# Antibody replacements against a winged helix-turn-helix protein

The target is a winged helix-turn-helix domain-containing protein from a Deltaproteobacteria bacterium.

Target sequence: MNTHGDKQRQFVLECLQRSSCSIPEFRALGVLHSAARVMELRRVGHRIITEMEWSVAEDGKRHRVGRYTWMGREAEACPPQN

Starting antibody Fv, with each chain numbered sequentially: VH: QVQLVQSGAEVKKPGSSVKVSCKASGGTSNALQISWVRQAPGQGLEWMGWIVPLFDKTNYAQKFQGRVIITADESSNTAYMELNSLKSEDTAVYYCAKDTLQKRRRSRSGGGGPFLIWGQGTMVTVSS VL: DIVLTQTPLSLPVSLGDQASISCRSSQSLSSGSNPNRLHWYLQKPGQSPKLLIYKVSNRLSGVPDRFSGSGSGTDFTLKISRVEAEDLGVYFCSQNVQLFSITFGAGTKLELK

Folding the sequences together gives this model.
Amino acid sequence: MNTHGDKQRQFVLECLQRSSCSIPEFRALGVLHSAARVMELRRVGHRIITEMEWSVAEDGKRHRVGRYTWMGREAEACPPQN
Amino acid sequence: QVQLVQSGAEVKKPGSSVKVSCKASGGTSNALQISWVRQAPGQGLEWMGWIVPLFDKTNYAQKFQGRVIITADESSNTAYMELNSLKSEDTAVYYCAKDTLQKRRRSRSGGGGPFLIWGQGTMVTVSS
Amino acid sequence: DIVLTQTPLSLPVSLGDQASISCRSSQSLSSGSNPNRLHWYLQKPGQSPKLLIYKVSNRLSGVPDRFSGSGSGTDFTLKISRVEAEDLGVYFCSQNVQLFSITFGAGTKLELK
Repeated sequence: MNTHGDKQRQFVLECLQRSSCSIPEFRALGVLHSAARVMELRRVGHRIITEMEWSVAEDGKRHRVGRYTWMGREAEACPPQN
Repeated sequence: QVQLVQSGAEVKKPGSSVKVSCKASGGTSNALQISWVRQAPGQGLEWMGWIVPLFDKTNYAQKFQGRVIITADESSNTAYMELNSLKSEDTAVYYCAKDTLQKRRRSRSGGGGPFLIWGQGTMVTVSS
Repeated sequence: DIVLTQTPLSLPVSLGDQASISCRSSQSLSSGSNPNRLHWYLQKPGQSPKLLIYKVSNRLSGVPDRFSGSGSGTDFTLKISRVEAEDLGVYFCSQNVQLFSITFGAGTKLELK
């Protein structure tokens, strides 16, 4: 069981609940696989949007990168029929 | 409520080092970053850097790169700031601060990392 | 780094006056999906700074409504409609548009004439 991965997912959620974060910003915080963490959060009912923006890498070149924004949890769906 | 309690005032000679501690208590989330900010007498605030304890990831302001070391001990919920090669202009109050810990789960604009929680400050005096 | 320039550096007032403090940034703070991460703090003598207003115009719980923040782009303003004695101290603007680029203005001392 990967308890470090669970801590990373919770960290990503807490960051996004405070403010949007781009992929480079997550990398700088130590989250190397933020897309995977966001996908996992979406699977458990978090609404997270991705918007593309320009970012300047260390080499000085501009790149299109994703920025994640937490929009809350999805509404509770009706239970499936038995 | 999270509280940040810092170590006591210190008097140092030029050329020496100081290590200030910042103990977090009263909260359950320790995944958020801790920043260090200083204020020279009669002057403004300077951000020195931060640490993300979960990853032991640090970022330093360029002015302090090479002289500051920020660490954390998760077992004691304590962060440390060490400043080396002290000069008289390093005389200041040193604060630790955390980003906001309050979640705004339904806010569309999100809470952006302003410093909501501050330690009481640690006076470091550098004199010969 | 983004430089924040506050004016004035000293603002003498009488109690009951309106006060206005300016903060100008060297770069626009209105970009991306989280624009306007510009905040205001008050520091009273002998105390740690306290957050008053976050993201330009949002008052923190417990901050009186005589405080208001406004602005966009590079120009931001904190206003106090009727200054009270408890409002005296040094006001700082701060920005954290990027997680690692945190800067403060030099401060504005609100003091009695």

All structures and binding effects described here are computed predictions, and none has been measured.

## Step 1: H:L54Y and L:F100Y

With H:L54Y in the heavy chain and L:F100Y in the light chain, predicted affinity falls relative to the starting design. H:Leu54, in CDR-H2, packs against Lys7 and Phe11 on a target helix (target residues carry no prefix), while L:Phe100, in CDR-L3, rests on Ala28. The variant has no reliable pose. Tyrosine brings a polar hydroxyl to both sites and extra bulk to the first, but either replacement could be responsible. Neither is kept.

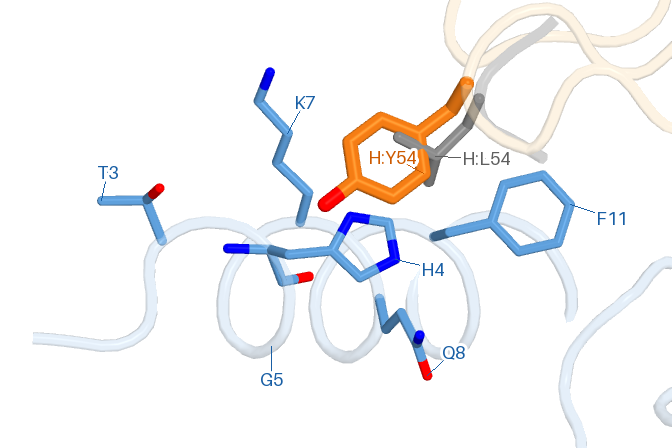
H:L54Y, overlaid on the earlier pose near target Lys7, Gln8 and Phe11, with the old side chain gray, the new one orange and target residues blue. These views use one predicted model apiece and draw its polar contacts as dashes; the text counts only contacts that most of the models share.

## Step 2: H:L54V

H:L54V on its own makes the modelled interface deteriorate, and again the antibody cannot be placed with confidence. Valine is hydrophobic like leucine, but shorter and branched nearer the backbone. Reaching target Lys7 and Phe11 may therefore take the right shape as well as the right chemistry. Leucine stays.

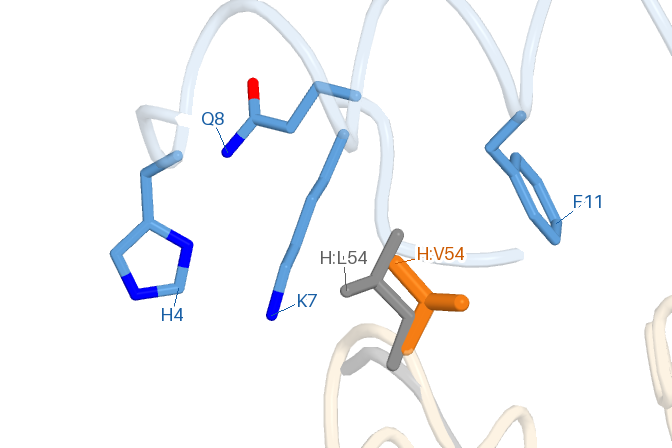
H:L54V beside target Lys7, Gln8 and Phe11.

## Step 3: H:A31L and H:R104Q

Predicted affinity rises when H:A31L is combined with H:R104Q. Before, H:Ala31 in CDR-H1 packs on target Phe11, and H:Arg104 in CDR-H3 only grazes Gln17. Afterwards, neither position holds a stable contact, so the contacts do not explain the gain. Both replacements enter the best design so far.

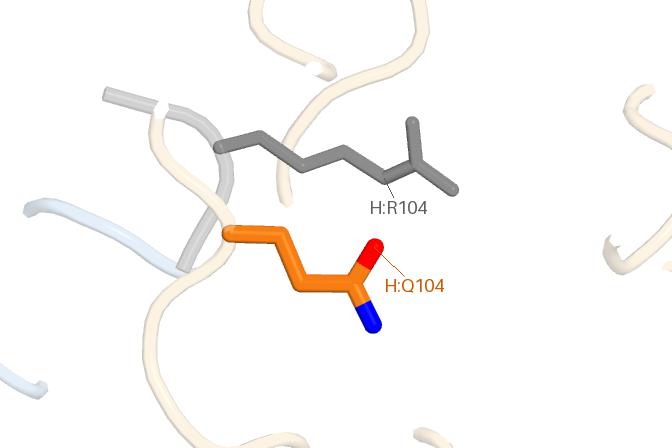
H:R104Q, with no target residue near enough to draw.

## Step 4: H:L54D and H:K57N

The pair H:L54D and H:K57N causes a large fall in predicted affinity. The original CDR-H2 residues pack on the target, H:Leu54 against Lys7 and Phe11, and H:Lys57 against Leu29. No dependable pose remains. Aspartate puts a charge beside an aromatic ring, and asparagine lacks lysine's long hydrocarbon stem, so either could weaken the packing. Both are discarded.

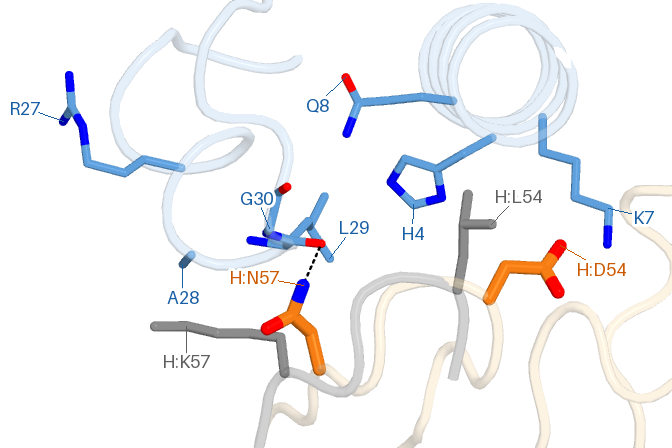
H:L54D and H:K57N near target Lys7, Gln8, Ala28 and Leu29.

## Step 5: H:F55L and L:V97I

After H:F55L and L:V97I, the modelled interface deteriorates. H:Phe55 lies against target Gln8, Phe11, Gly30 and Val31, bridging a helix and a loop. Leucine picks up Lys7 but lets go of Val31. The pose shifts, and despite new contacts elsewhere, H:Lys57 loses Leu29.

Light-chain position 97 has no lasting target contact in either form. That makes the lost aromatic ring the likelier cause, though it is not tested alone. The pair is dropped.

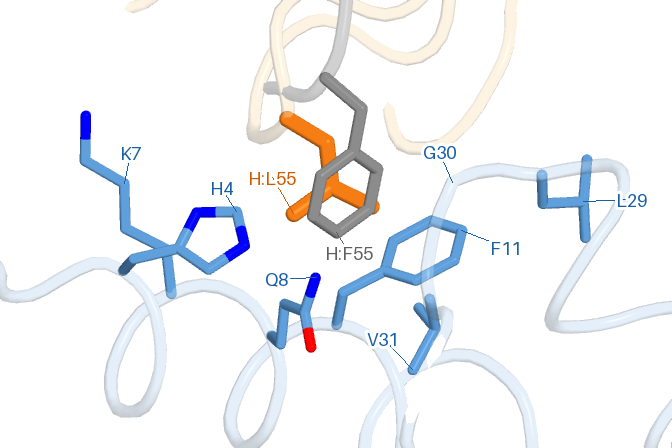
H:F55L among target Lys7, Gln8, Phe11, Gly30 and Val31.

## Step 6: L:G32N

L:G32N leaves predicted affinity about the same. Neither glycine nor asparagine at this CDR-L1 position engages the target steadily, so the added amide seems to find no partner. The replacement is not adopted.

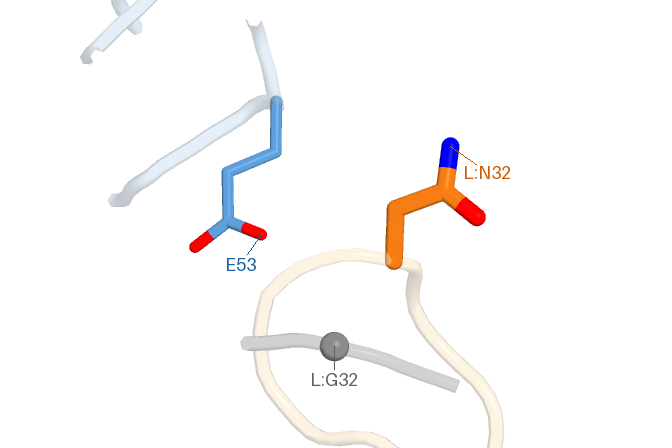
L:G32N near target Glu53.

## Step 7: L:R37P

With L:R37P, the modelled interface is essentially unchanged. L:Arg37, in CDR-L1, hydrogen-bonds to target Ser19 but also sits near the positively charged Arg67. Proline does neither. Losing a hydrogen bond may be offset by relieving repulsion, or both may matter little. Arginine is retained.

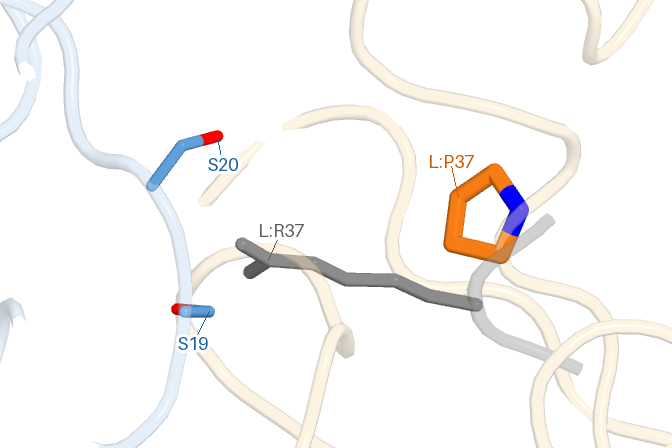
L:R37P beside target Ser19 and Ser20.

## Step 8: H:V52D and H:T100E

When H:V52D and H:T100E are introduced, predicted affinity falls sharply. H:Val52, in CDR-H2, packs against target Phe11 and Leu29, whereas H:Thr100, in CDR-H3, merely brushes Arg18. The variant yields no trustworthy pose. Burying a carboxylate between hydrophobic side chains strips away its water without offering a partner, so H:V52D is the stronger suspect, although the pairing prevents a firm verdict. Neither goes forward.

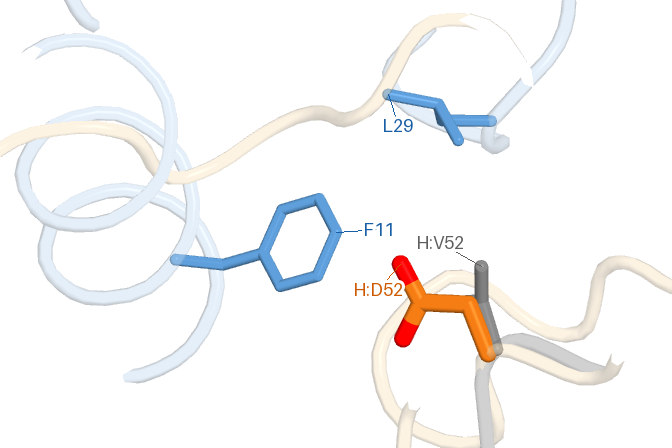
H:V52D, overlaid on the earlier pose, with target Phe11 and Leu29.

## Step 9: H:R105P and L:G32N

H:R105P together with L:G32N improves the modelled interface. In CDR-H3, H:Arg105 packs on target Trp70. Proline keeps that contact, adds Gln17 and makes a backbone-to-backbone hydrogen bond with Ser20. Nearby, H:Gln104 gains a backbone bond with Arg18, and H:Arg108 forms a salt bridge with Glu53. H:Leu54 also reaches Gln8.

L:Asn32 still has no steady partner and made no difference alone in step 6, which points to the proline. Its ring restricts the backbone and may hold this long loop in a shape that suits the target. Both replacements are carried forward.

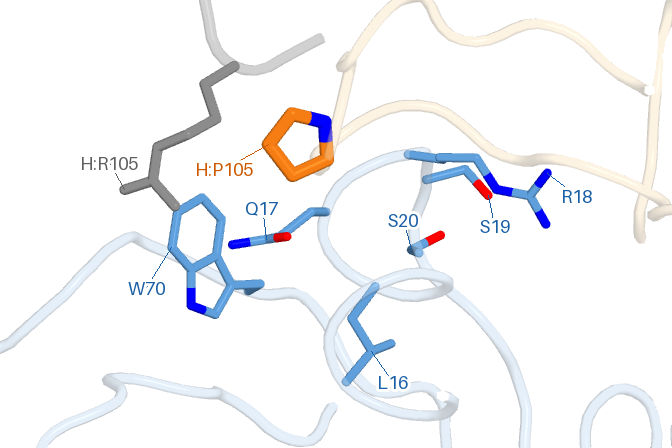
H:R105P near target Gln17, Ser20 and Trp70, with the old binder overlaid on the new pose.

## Step 10: H:R108S and H:S109R

Moving an arginine along CDR-H3 through H:R108S and H:S109R has little effect on predicted affinity. H:Arg108 pairs with target Glu53 and packs against the like-charged Arg67, and serine gives up both. Position 109 goes from glancing contacts to salt bridges with Glu51 and Glu53, though its arginine is also close to Arg67.

The pose shifts, and while some new contacts appear, the backbone bonds of H:Gln104 and H:Pro105 disappear. The gains and losses may simply cancel. The best design so far stands.

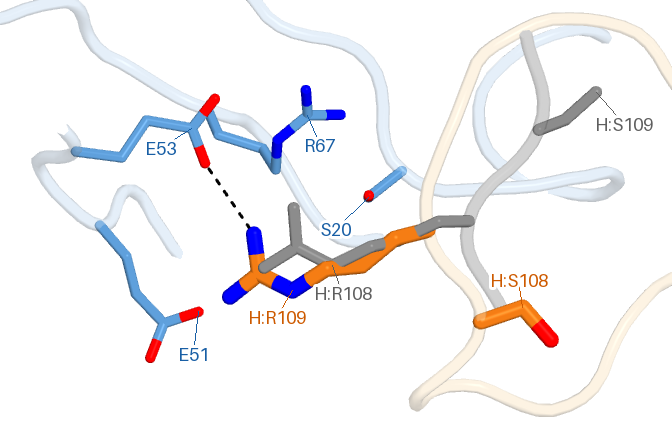
H:R108S and H:S109R near target Glu51, Glu53 and Arg67, with the old binder overlaid on the new pose.

## Step 11: H:G111F

H:G111F raises predicted affinity. Glycine at this CDR-H3 position makes no stable contact, but phenylalanine packs against target Cys15, Arg18, Cys21 and Leu29. H:Ser107 and H:Ser109 gain hydrogen bonds involving backbone with Ser19, as does H:Gly110 with Arg18, while H:Leu54 loses Gln8.

The ring appears to cover a largely hydrophobic surface that was going unused, and anchoring the loop there may help its neighbours settle. This becomes the best design so far.

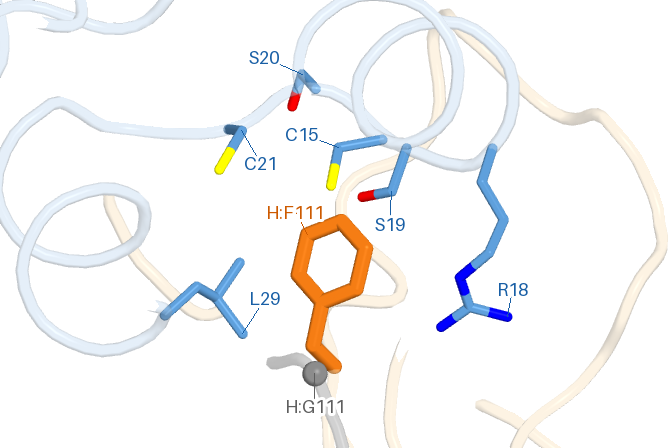
H:G111F among target Cys15, Arg18, Cys21 and Leu29.

## Step 12: H:S107T and H:S109D

The modelled interface holds level with H:S107T and H:S109D. Threonine preserves the bonds of position 107 to target Ser19 and Ser20, and aspartate preserves that of position 109 to Ser19. These bonds involve backbone atoms, which may explain the tolerance for different side chains. Elsewhere, H:Arg106 gains a bond to Met71 and L:Ser33 loses one to Arg67. Both serines stay.

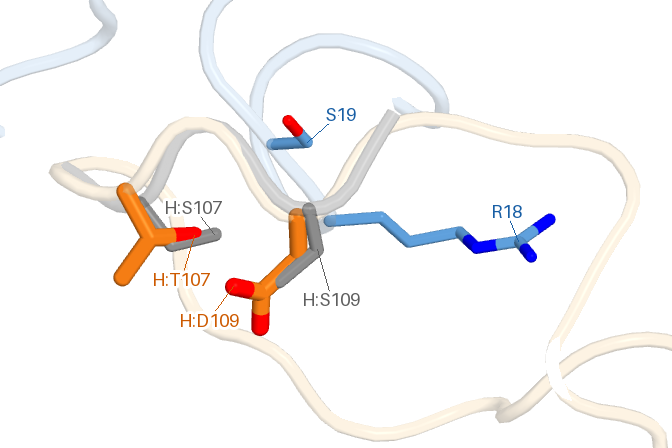
H:S107T and H:S109D beside target Arg18 and Ser19.

## Step 13: L:L60F

After L:L60F, predicted affinity barely moves. This CDR-L2 position has no consistent target contact as leucine or as phenylalanine. Unlike the ring added in step 11, this one has no target surface to cover, and it is not kept.

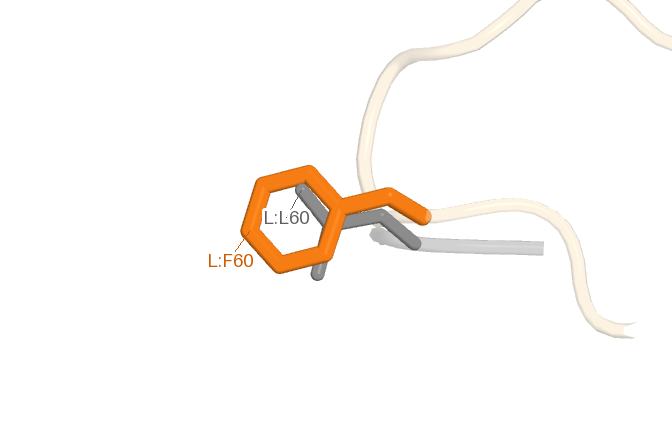
L:L60F, with no target residue within drawing range.

## Step 14: H:S107G

H:S107G makes no appreciable difference to the modelled interface. Even without a side chain, position 107 keeps its backbone hydrogen bonds with target Ser19 and Ser20, although H:Gln104 loses a backbone bond with Gln17. As in step 12, the main chain seems to do the work here. The design keeps its serine.

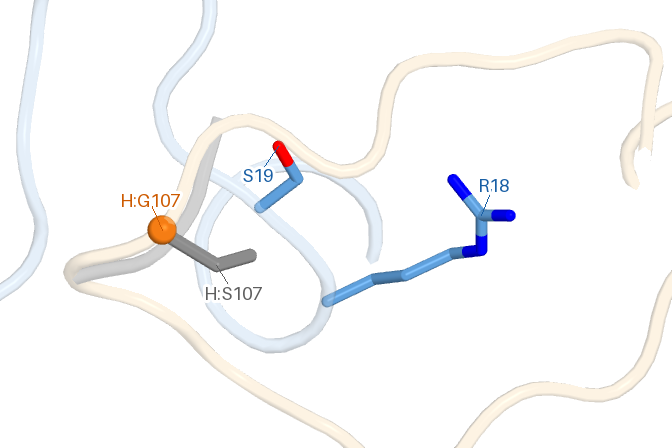
H:S107G next to target Arg18 and Ser19.

## Step 15: H:D99N and H:R108E

With H:D99N and H:R108E, both in CDR-H3, predicted affinity rises. H:Asp99 had a salt bridge with target Arg18, and asparagine makes no steady contact. Position 108 trades its salt bridge with Glu53 and its packing against Arg67 for a hydrogen bond to Ser20. H:Leu32 and H:Lys103 now pack on Arg18, the lysine despite its like charge, while H:Gln104 and H:Pro105 lose some contacts.

Relief of repulsion near Arg67 might contribute, but removing H:Arg108 in step 10, where another arginine took its place nearby, brought no gain. The credit cannot be divided, and both replacements join the best design so far.

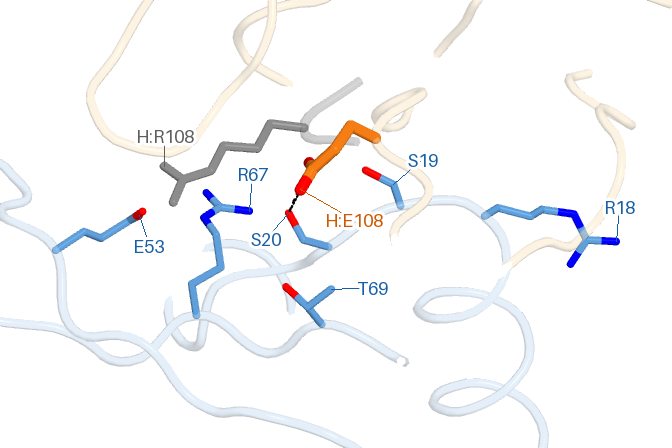
H:R108E near target Ser20, Glu53 and Arg67.

## Step 16: H:G110S

H:G110S makes the modelled interface deteriorate severely. H:Gly110 has a backbone hydrogen bond with target Ser19, which serine loses. The pose shifts: H:Pro105 leaves Trp70 and H:Gln104 loses its bond with Gln17, while H:Phe111 picks up Glu25 and L:Asn32 meets Trp54.

Glycine can fit tight spaces and adopt backbone angles that other residues find costly. The loop probably needs one of those abilities just before H:Phe111. Glycine stays.

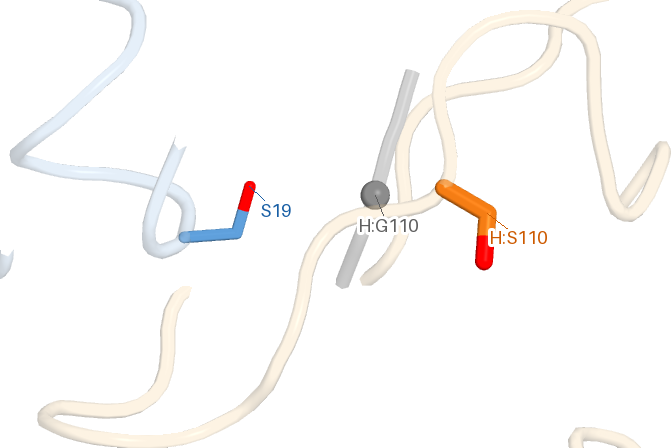
H:G110S beside target Ser19.

## Step 17: H:F55L and H:S107A

Combining H:F55L with H:S107A produces a steep fall in predicted affinity. Leucine still touches target Gln8 and Phe11 but no longer reaches Gly30 or Val31. Alanine keeps the backbone bond with Ser20 and packs on Arg18 and Ser19, but cannot make serine's hydrogen bond to the Arg18 backbone. H:Glu108 also loses Ser20, while H:Leu101 gains a bond to Arg18.

The loss of Val31 echoes step 5 and casts suspicion on H:F55L. However, the serine hydroxyl may matter more now than it did in step 14. Both are rejected.

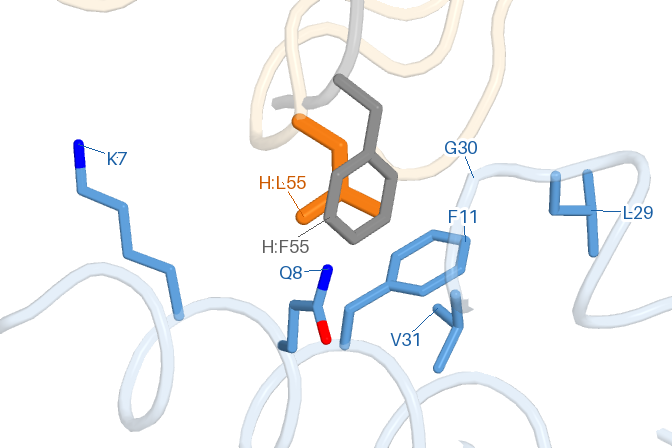
H:F55L with target Gln8, Phe11, Gly30 and Val31.

## Step 18: H:L54V and H:F55W

Under H:L54V and H:F55W, the modelled interface deteriorates. Valine holds target Phe11 but loses Lys7. Tryptophan retains phenylalanine's packing partners and adds a hydrogen bond to the Leu29 backbone, while H:Glu108 loses Ser20. Since H:L54V was harmful alone in step 2, it could account for the decline, leaving tryptophan's own effect unknown. Neither is adopted.

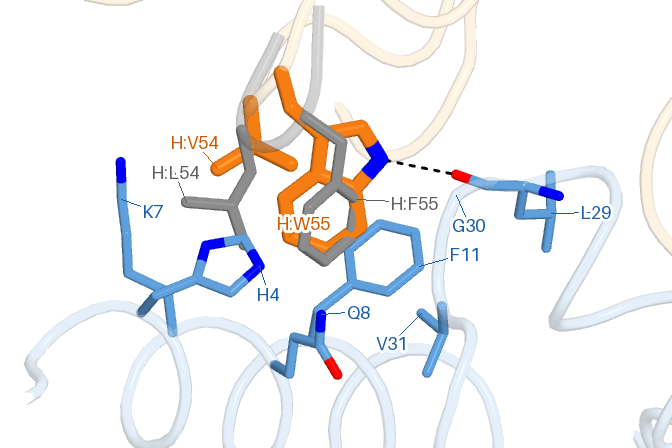
H:L54V and H:F55W near target Lys7, Phe11, Leu29 and Val31.

## The final design and what the target favors

The best design overall comes from step 15 and carries H:A31L, H:D99N, H:R104Q, H:R105P, H:R108E, H:G111F and L:G32N. Its predicted affinity is far higher than that of the starting design, and its interface is modelled with moderate confidence.

Final sequence: VH: QVQLVQSGAEVKKPGSSVKVSCKASGGTSNLLQISWVRQAPGQGLEWMGWIVPLFDKTNYAQKFQGRVIITADESSNTAYMELNSLKSEDTAVYYCAKNTLQKQPRSESGFGGPFLIWGQGTMVTVSS VL: DIVLTQTPLSLPVSLGDQASISCRSSQSLSSNSNPNRLHWYLQKPGQSPKLLIYKVSNRLSGVPDRFSGSGSGTDFTLKISRVEAEDLGVYFCSQNVQLFSITFGAGTKLELK

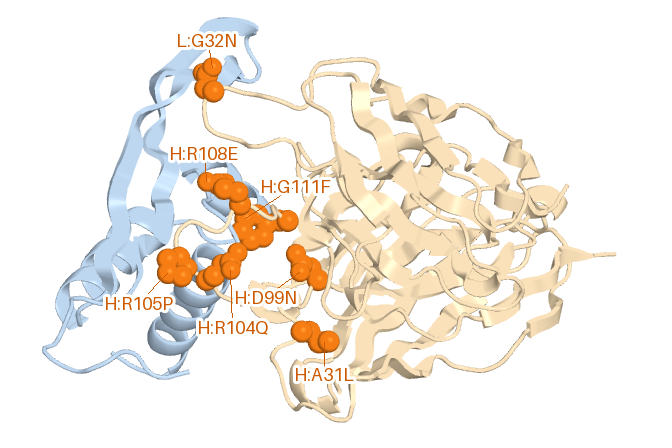
The final complex, with the target pale blue, the binder pale orange and side chains that differ from the start as orange spheres.

The predictions favor close hydrophobic packing around target Phe11 and Leu29. CDR-H2 supplies it through H:Trp50, H:Val52, H:Leu54, H:Phe55 and the stem of H:Lys57, supported by H:Leu32 and L:Leu99. Leucine suits position 54 best among the residues tried, and a ring at 55 appears useful for reaching Gly30 and Val31.

In CDR-H3, they favor an aromatic side chain at 111 against target Cys15, Cys21 and Leu29, glycine at 110, and proline at 105 beside Trp70. This loop pairs its backbone with the target's Gln17 to Ser20 stretch, and positions 107 and 109 tolerated several side chains.

The models argue against acidic residues in the CDR-H2 patch, smaller side chains at 54 or 55, and even a small side chain at 110. They show little reward for adding bulk away from the target or for extra salt bridges to Glu51 and Glu53, and favor packing and loop shape instead.